The target is an HTH hxlR-type domain-containing protein from Bacteroidota, and the binder is an antibody Fv.

Target sequence: MKTKQQAIIEKICPLEFAVNTISGKWKIPIIWRINEGEKRPSEMLRGIVSVDRRVLNQQLKELEGDGILSKKSFNELPPRVEYTLTPLGEKLVEVLWKLNAWGELLMEEKANN

Starting design: VH: QVQLQESGPGLVKPSETLSLTCTVSGFSDEYPHIHWVRQAPGKGLEWLGVISYFGKTYYNTPFTSRLTISVDTSKNQFSLKLSSVTAADTAVYYCARSRYSYLDHWGQGTLVTVSS VL: EIVLTQSPDFQSVTPKEKVTITCRASQSDLLNIHWYQQKPDQSPKLLIKHASTLQSGIPSRFSGSGSGTDFTLTINSLEAEDAATYYCQQMDYKGPTFGQGTKLEIK

Backbone model:
């Protein structure tokens, strides 16, 4: 007997699965900023316009649960948490870079029209 | 407006460390990526590496063992250190800014000569 | 690694001629090629972005075209001040690569 999650994965194409995993307003900006070297939620909160801390923490938790991010907790005062890309997350960034290049072309085309 | 200015010693002895600083001002957009590019006399452009404002670096493969790029965000200064230099490292060194896939702002460059 | 190969390496040209410089990419998945002009003893200057878009302040005699693996920079009526070295460039997640350069000199 297949698990419920295994049955869902077998019904969806890999492209749809990938898009669903990184979809929404915040996940791509978060991944991109972590790739830029931002590790702490407080840094990301300052840089991503209009995201609040509760929403940011939920997005980070989802990305960690999907295997894209790794979380490290430090027992300090105040508490410190850092996120980094996993090997799977690093491969995702390579793909996102190509999407970003296409986005540059799209933005250029709109500015000229 | 964004301005970039390289500074550092123009003469470095063989086997020593070349050390340069790029001072960047006029950030009107998000945090830039700063590239170091060099050009040996009469030769083409050679990319050395890039650093994000948050310290993420990528180095061109031939330089990974000798090159360190760093940032001091309190001073908007980006530093390059290239260890164990030889005459082959004689070049004009540029820093340049990218926000997209192109380098839209360049410093004026600084000549570094490696000589005894 | 993506390699950009320019042609020619060097060209001696007469004023008012049409000049064409090519840039060939080793891979066909490039979406964006950019061109730089470097006059003697000066820094490179962004000339054309995204294969065909002139940077602000660049004279209209310059144009760019191409897609896939083959890109072209054209100077429709060469002027003496266009004597320079021209570079194409692409960027991926590993950083930029530059073509080897094309030097134009005035006869």
């Amino acid at each position: 007997m297949k698990t419920k999650q295994q049955a869902i994965i077998e019904k969806i194409c890999p492209l749809e699965f990938a898009v669903n995993t990184i979809s929404g307003k915040w996940k791509i900006p978060i991944i991109w900023r972590i790739n830029e070297g931002e590790k702490r939620p407080s840094e990301m909160l300052r840089g991503i316009v209009s995201v609040d801390r509760r929403v940011l923490n939920q997005q980070l938790k989802e990305l960690e649960g999907d295997g894209i991010l790794s979380k490290k907790s430090f027992n300090e005062l105040p508490p410190r948490v850092e996120y980094t890309l996993t090997p799977l997350g690093e491969k995702l960034v390579e793909v996102l870079w190509k999407l970003n290049a296409w986005g540059e072309l799209l933005m250029e085309e709109k500015a000229n029209n | 407006q964004v301005q970039l200015q390289e500074s550092g010693p123009g003469l470095v002895k063989p086997s020593e460390t070349l050390s340069l600083t790029c001072t960047v001002s006029g950030f009107s957009d998000e945090y830039p990526h700063i590239h170091w590019v060099r050009q040996a006399p009469g030769k083409g452009l050679e990319w050395l590496g890039v650093i994000s404002y948050f310290g993420k670096t990528y180095y061109n493969t031939p330089f990974t063992s000798r090159l360190t790029i760093s940032v001091d965000t309190s001073k908007n200064q980006f530093s390059l250190k290239l260890s164990s230099v030889t005459a082959a490292d004689t070049a004009v060194y540029y820093c340049a800014r990218s926000r997209y896939s192109y380098l839209d702002h360049w410093g004026q460059g600084t000549l570094v000569t490696v000589s005894s | 690694e993506i390699v950009l190969t320019q042609s020619p390496d060097f060209q001696s040209v007469t004023p008012k001629e049409k000049v064409t410089i090519t840039c060939r990419a080793s891979q066909s998945d490039l979406l964006n090629i950019h061109w730089y002009q470097q006059k003697p003893d000066q820094s490179p200057k962004l000339l054309i972005k995204h294969a065909s878009t002139l940077q602000s302040g660049i004279p209209s005699r310059f144009s760019g075209s191409g897609s896939g693996t083959d890109f072209t920079l054209t100077i429709n009526s060469l002027e003496a001040e266009d004597a320079a070295t021209y570079y194409c460039q692409q960027m991926d997640y590993k950083g930029p690569t530059f073509g080897q350069g094309t030097k134009l000199e005035i006869k």

The site spans a helix end and loop, R33 to E38, and a helical face from V93 to E108, where W97, A101 and L105 lie among glutamates. Binder residues carry H: or L: for the heavy or light chain, and target residues have no prefix. Numbering is sequential along each chain. All structures and outcomes here come from computer prediction, with nothing measured at the bench.

Q: Trial 1 makes the swaps H:Y31L and H:H33R in CDR-H1. What happens?

A: Predicted affinity rises, and this becomes the running best. H:H33 hydrogen-bonds to E36, whereas arginine forms a salt bridge with it and lies against W97. Position H:31 only grazes R33 either way. A long, positive side chain plausibly suits the acidic E36, though neither swap is tested alone.

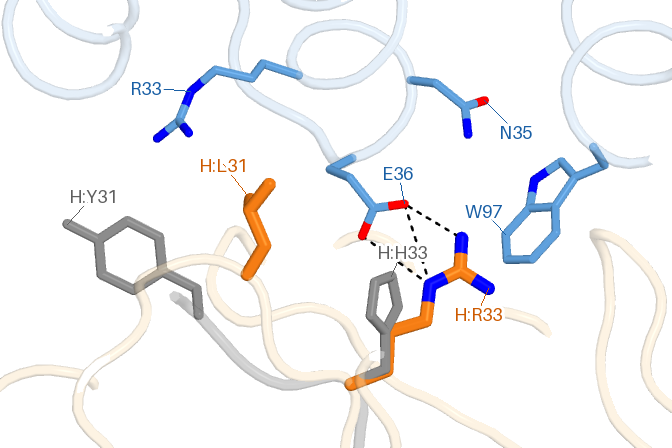
H:H33R and H:Y31L near R33, N35, E36 and W97, with old side chains gray, new ones orange and target residues blue. Throughout, dashed lines are the polar contacts of just the one model drawn; some don't hold up in repeat predictions, and the text doesn't count them.

Q: Trial 2 combines H:S52T in CDR-H2, L:T53L in CDR-L2 and L:Y93N in CDR-L3. How does it fare?

A: The set is expected to help and is carried forward. H:T52 keeps serine's hydrogen bond to the E36 backbone and adds packing. L:L53 reaches L105 as well as E108, a reasonable hydrophobic match. L:N93 trades tyrosine's E94 contacts for a hydrogen bond to N35 and contact with V93, while staying against W97. Any of these may contribute.

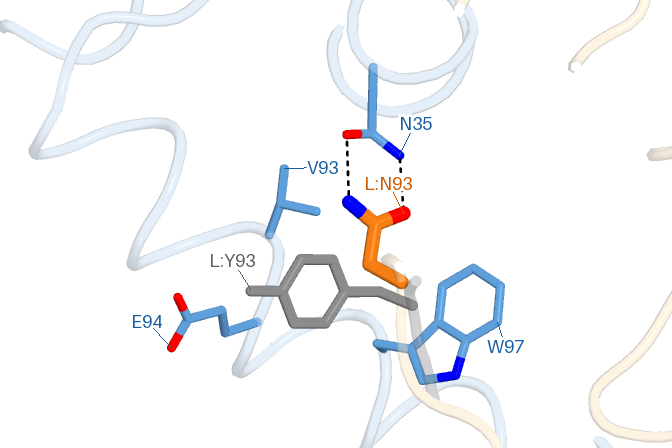
L:Y93N beside N35, V93, E94 and W97.

Q: What follows from L:H50V in CDR-L2 and L:M91Y in CDR-L3 in trial 3?

A: Predicted affinity falls, so the running best stands. Valine still touches L105 but cannot make histidine's hydrogen bond to E104. L:Y91 stays against W97 without the earlier backbone hydrogen bond, and L:N93 lets go of N35 and V93. Lost polar contacts are a likely cost.

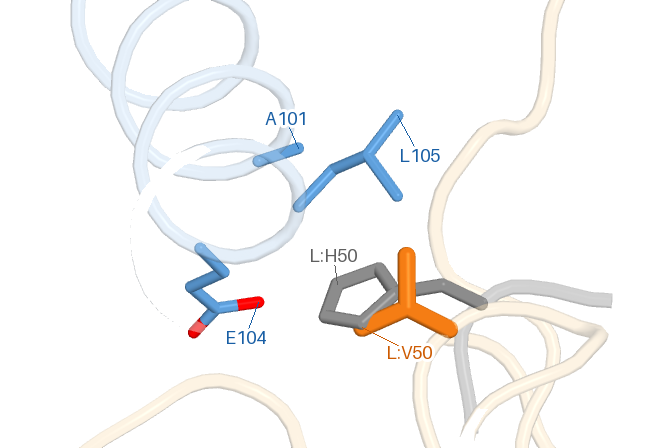
L:H50V with A101, E104 and L105.

Q: Trial 4 pairs H:S101L in CDR-H3 with L:L30S in CDR-L1. What is the effect?

A: Predicted affinity rises, and both swaps stay. H:L101 gives up serine's hydrogen bonds to E104 to rest on W97, while H:Y102 moves its hydrogen bond from E108 to E104. Position L:30 has no lasting contact before or after. Covering tryptophan with leucine while E104 keeps a partner may explain the gain.

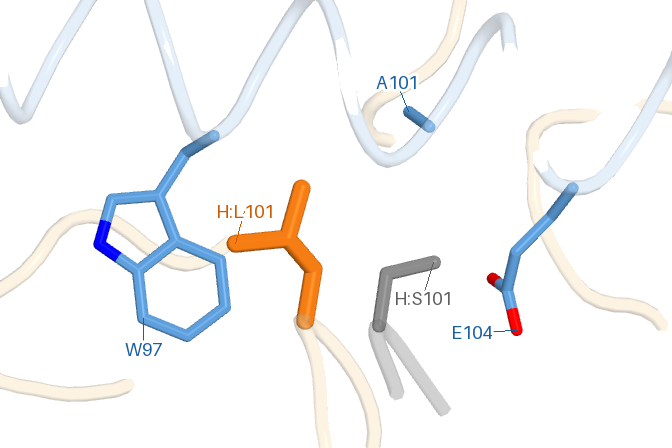
H:S101L near W97, A101 and E104.

Q: How do H:F54H in CDR-H2 and L:H50Y fare in trial 5?

A: They are expected to hurt and are dropped. H:H54 keeps phenylalanine's contacts along E36, G37 and E38 and adds a hydrogen bond to E38. L:Y50 reproduces histidine's contacts with A101 and E104. These local contacts do not explain the loss, though elsewhere L:D92 nears the like-charged E94 and H:L31 leaves R33.

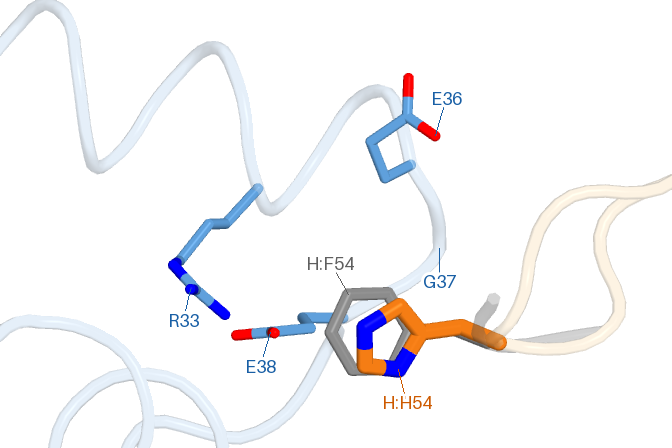
H:F54H beside R33, E36, G37 and E38.

Q: Trial 6 makes the single swap L:N93M. Which way does it go?

A: Predicted affinity falls, and asparagine stays. Methionine lies against E94 and W97 but loses the hydrogen bonds to N35 and W97, suggesting that this spot prefers a compact amide to hydrophobic bulk.

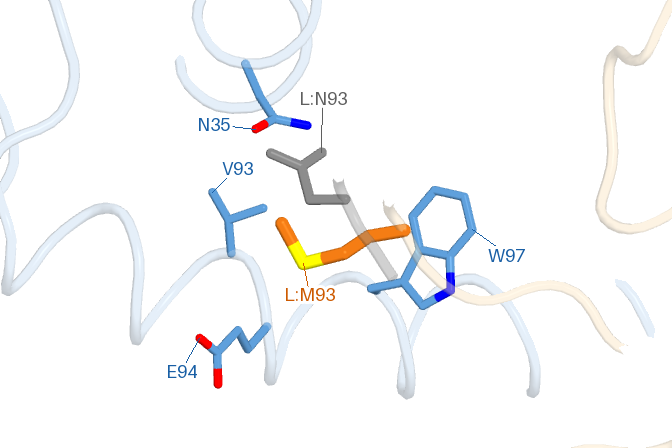
L:N93M with N35, V93, E94 and W97.

Q: What comes of H:T52S and H:F54M in trial 7?

A: Predicted affinity falls sharply, so neither is kept. Serine preserves threonine's contacts with E36, but methionine touches only G37 and E38, leaving E36. Farther off, H:Y100 loses N100, and L:L31 and L:H50 lose A101. A changed fit at the loop may unsettle packing on the helix.

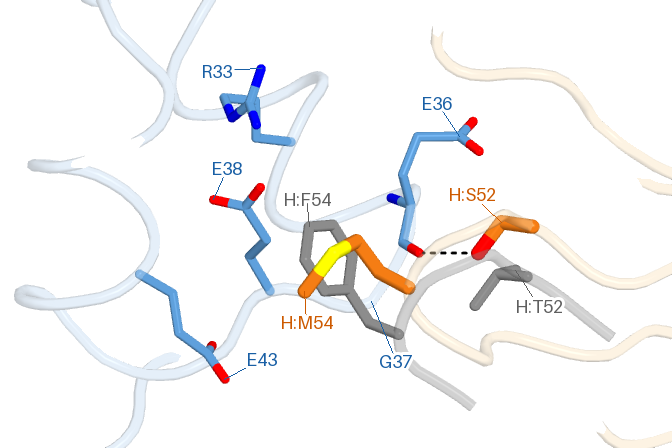
H:F54M and H:T52S near R33, E36, G37 and E38.

Q: Trial 8 introduces H:P32F in CDR-H1. What is the result?

A: The swap is expected to help and joins the running best. Proline makes no persistent target contact and phenylalanine only brushes E36, so contacts explain little. An effect on the shape of CDR-H1 is possible.

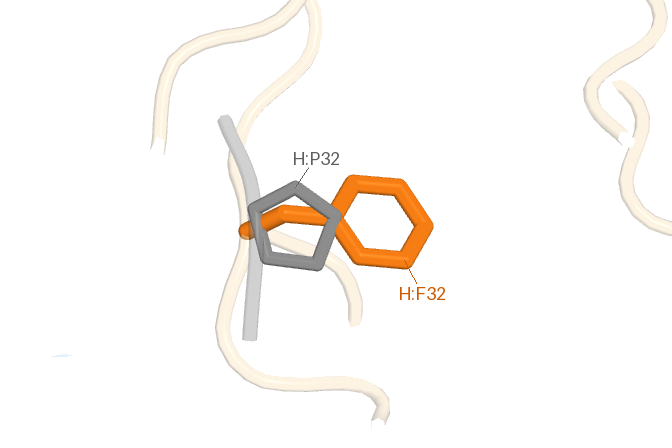
H:P32F, with no target residue close enough to draw.

Q: What does H:E30V in CDR-H1 do in trial 9?

A: Predicted affinity is about level, and glutamate is retained. Valine loses the salt bridge to R33 and has no regular partner, while H:L31 picks up E36. The bridge appears dispensable here.

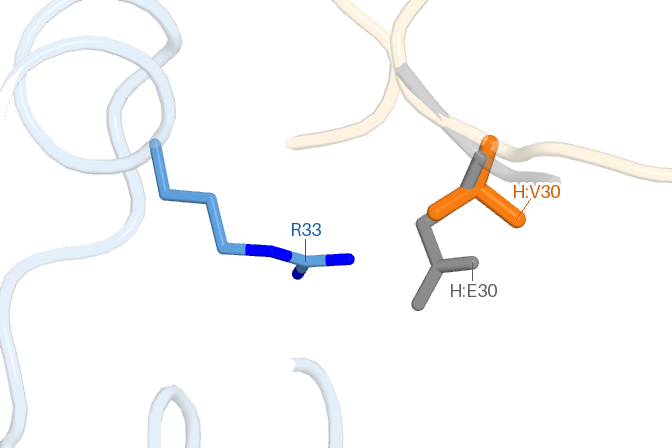
H:E30V beside the target's R33.

Q: Trial 10 brings together H:F54S, H:L101I and L:N93S. What happens?

A: The trio is expected to hurt badly and is set aside. H:S54 touches only G37, and L:S93 loses asparagine's hold on N35 and W97. Isoleucine still meets W97, as leucine does. The serines are probably too short, although their separate costs are unknown.

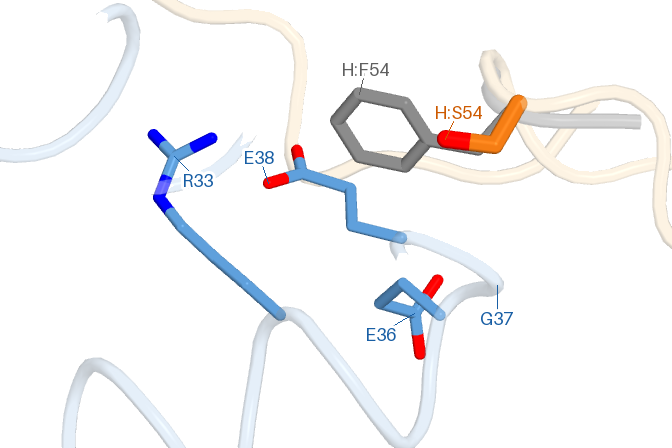
H:F54S with R33, E36, G37 and E38.

Q: How does trial 11, H:K56G in CDR-H2, compare with the running best?

A: Predicted affinity falls, so lysine remains. It hydrogen-bonds to the N35 backbone and lies along E36 and G37. Glycine, lacking a side chain, keeps none of this, which likely accounts for the drop.

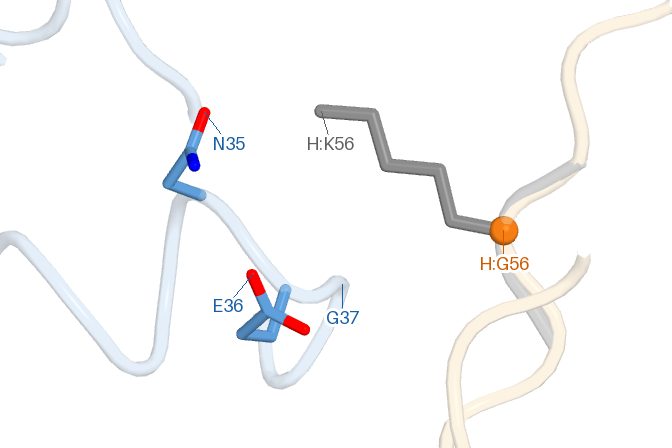
H:K56G near N35, E36 and G37.

Q: Trial 12 tests H:E30K, H:L101Y and L:L53I. What is the outcome?

A: Together they are expected to hurt, and none is adopted. H:K30 loses the R33 salt bridge, and L:I53 keeps E108 but loses L105. H:Y101 reaches beyond W97 to N100, A101 and E104 and adds hydrogen bonds, yet H:Y100 and H:Y102 both lose E104. The larger ring may gain its contacts at its neighbors' expense.

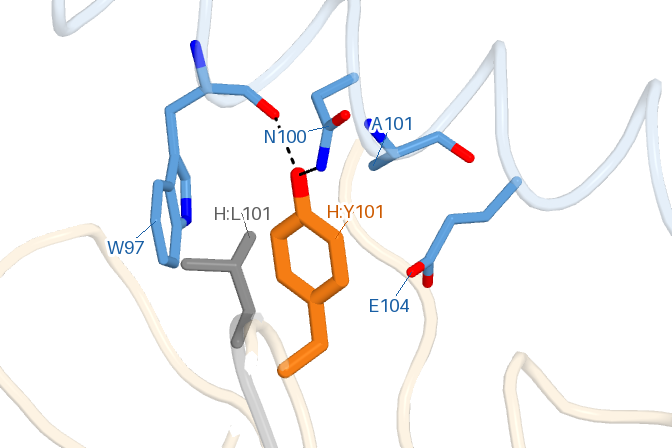
H:L101Y among W97, N100, A101 and E104.

Q: What does trial 13, H:Y100W in CDR-H3, change?

A: Predicted affinity holds roughly steady, and tyrosine stays. Tryptophan keeps the contacts with N100 and E104 and extends to W32 and W97, but the wider reach brings no evident benefit.

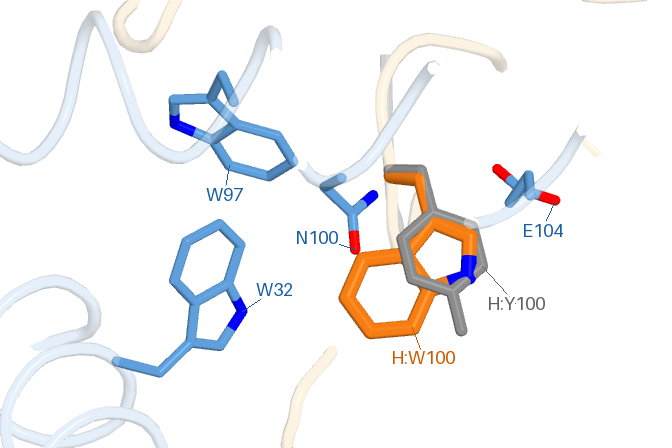
H:Y100W with W32, W97, N100 and E104.

Q: Trial 14 pairs H:T52S with H:F54L. How does it fare?

A: Predicted affinity is essentially unchanged, and the running best stands. Serine keeps the E36 backbone bond, while leucine holds E36 and E38 and exchanges G37 for R33. Branched leucine may replace the ring better than methionine does in trial 7, though that design also lacks H:P32F.

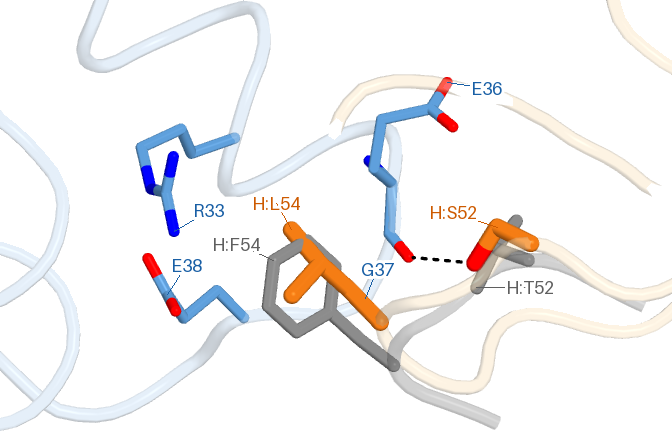
H:F54L and H:T52S beside R33, E36, G37 and E38.

Q: In trial 15, what do H:T52K, H:F54K and the CDR-L1 swap L:D29E do?

A: Predicted affinity falls steeply, and all are discarded. H:K52 bonds to the backbone of N35 instead of E36, H:K56 loses both N35 and E36, and the H:E30 salt bridge breaks. H:K54 keeps the loop contacts, while L:E29 loses a faint touch on K98. Clustered lysines may crowd and repel each other, even beside an acidic loop.

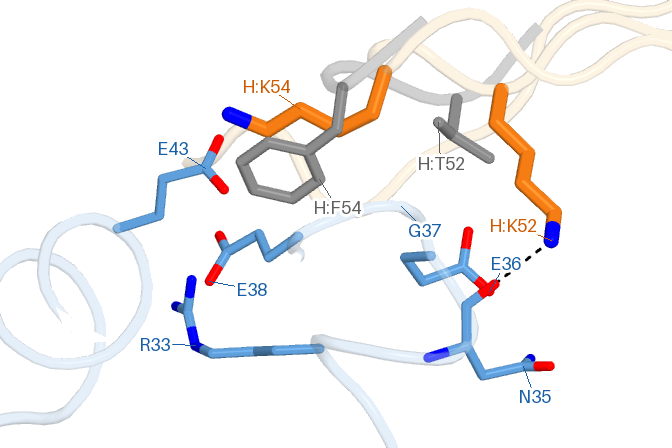
H:F54K and H:T52K near R33, N35, E36, G37 and E38.

Q: Trial 16 makes the swaps H:T52N and H:Y100F. What follows?

A: They are expected to hurt greatly and are not kept. Asparagine retains the E36 backbone bond but replaces packing with a hydrogen bond to that side chain. Phenylalanine adds W97 and A101 to tyrosine's contacts. The binder shifts, however, breaking the salt bridges from H:E30 to R33 and from H:R33 to E36. That rearrangement may outweigh the local gains.

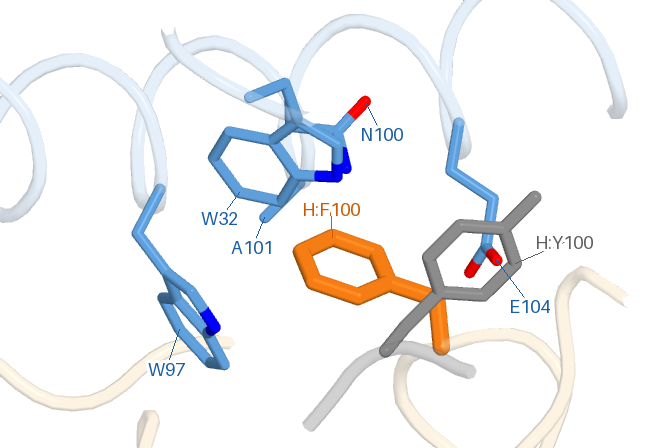
H:Y100F with W32, W97, N100, A101 and E104.

Q: What is the effect of H:F54D and H:K56L in trial 17?

A: Predicted affinity falls a long way, and the pair is rejected. The variant cannot be placed reliably on the target, so its contacts are unknown. Aspartate could repel E36 and E38, where phenylalanine rests, and leucine cannot supply lysine's hydrogen bond to N35.

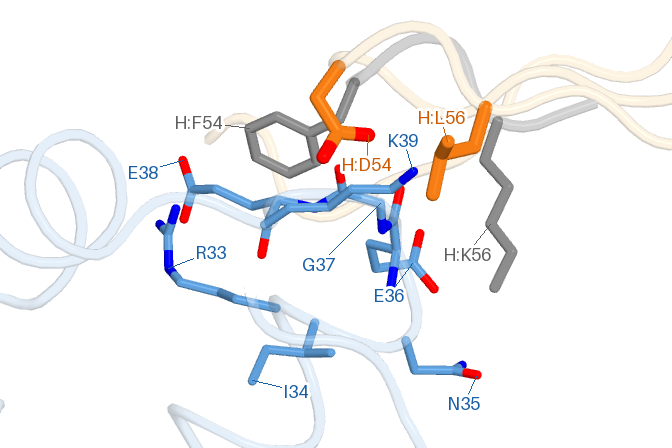
H:K56L and H:F54D laid onto the earlier design's pose, beside target residues R33 to K39.

The best of the series is the trial 8 design, with predicted affinity far above the start. It carries H:Y31L, H:P32F, H:H33R, H:S52T, H:S101L, L:L30S, L:T53L and L:Y93N.

Final design: VH: QVQLQESGPGLVKPSETLSLTCTVSGFSDELFRIHWVRQAPGKGLEWLGVITYFGKTYYNTPFTSRLTISVDTSKNQFSLKLSSVTAADTAVYYCARSRYLYLDHWGQGTLVTVSS VL: EIVLTQSPDFQSVTPKEKVTITCRASQSDSLNIHWYQQKPDQSPKLLIKHASLLQSGIPSRFSGSGSGTDFTLTINSLEAEDAATYYCQQMDNKGPTFGQGTKLEIK

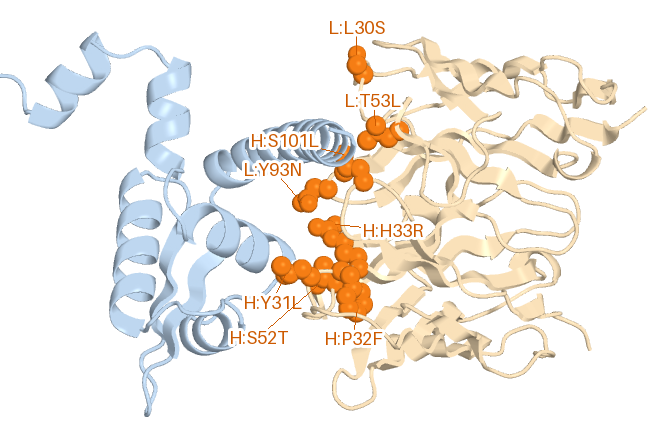
The final complex, with the target pale blue, the binder pale orange and side chains that differ from the start as orange spheres.

Around N35 to E38, the predictions favor arginine at H:33 to pair with E36, a small hydroxyl side chain at H:52, phenylalanine or perhaps leucine at H:54, and lysine at H:56 to reach the backbone. Phenylalanine is preferred to proline at H:32 despite scant contact. Along the helix, they favor leucines at H:101 and L:53 against W97 and L105, asparagine at L:93 linking N35 and W97, and hydrogen bonds to E104 from L:H50 and H:Y102. H:30 tolerates valine, and H:100 tolerates tryptophan.

The predictions discourage glycine at H:56 and methionine at L:93. Less certainly, since those swaps come in groups, they also argue against small or charged residues at H:54, larger polar residues at H:52, and added bulk that takes E104 from its existing partners.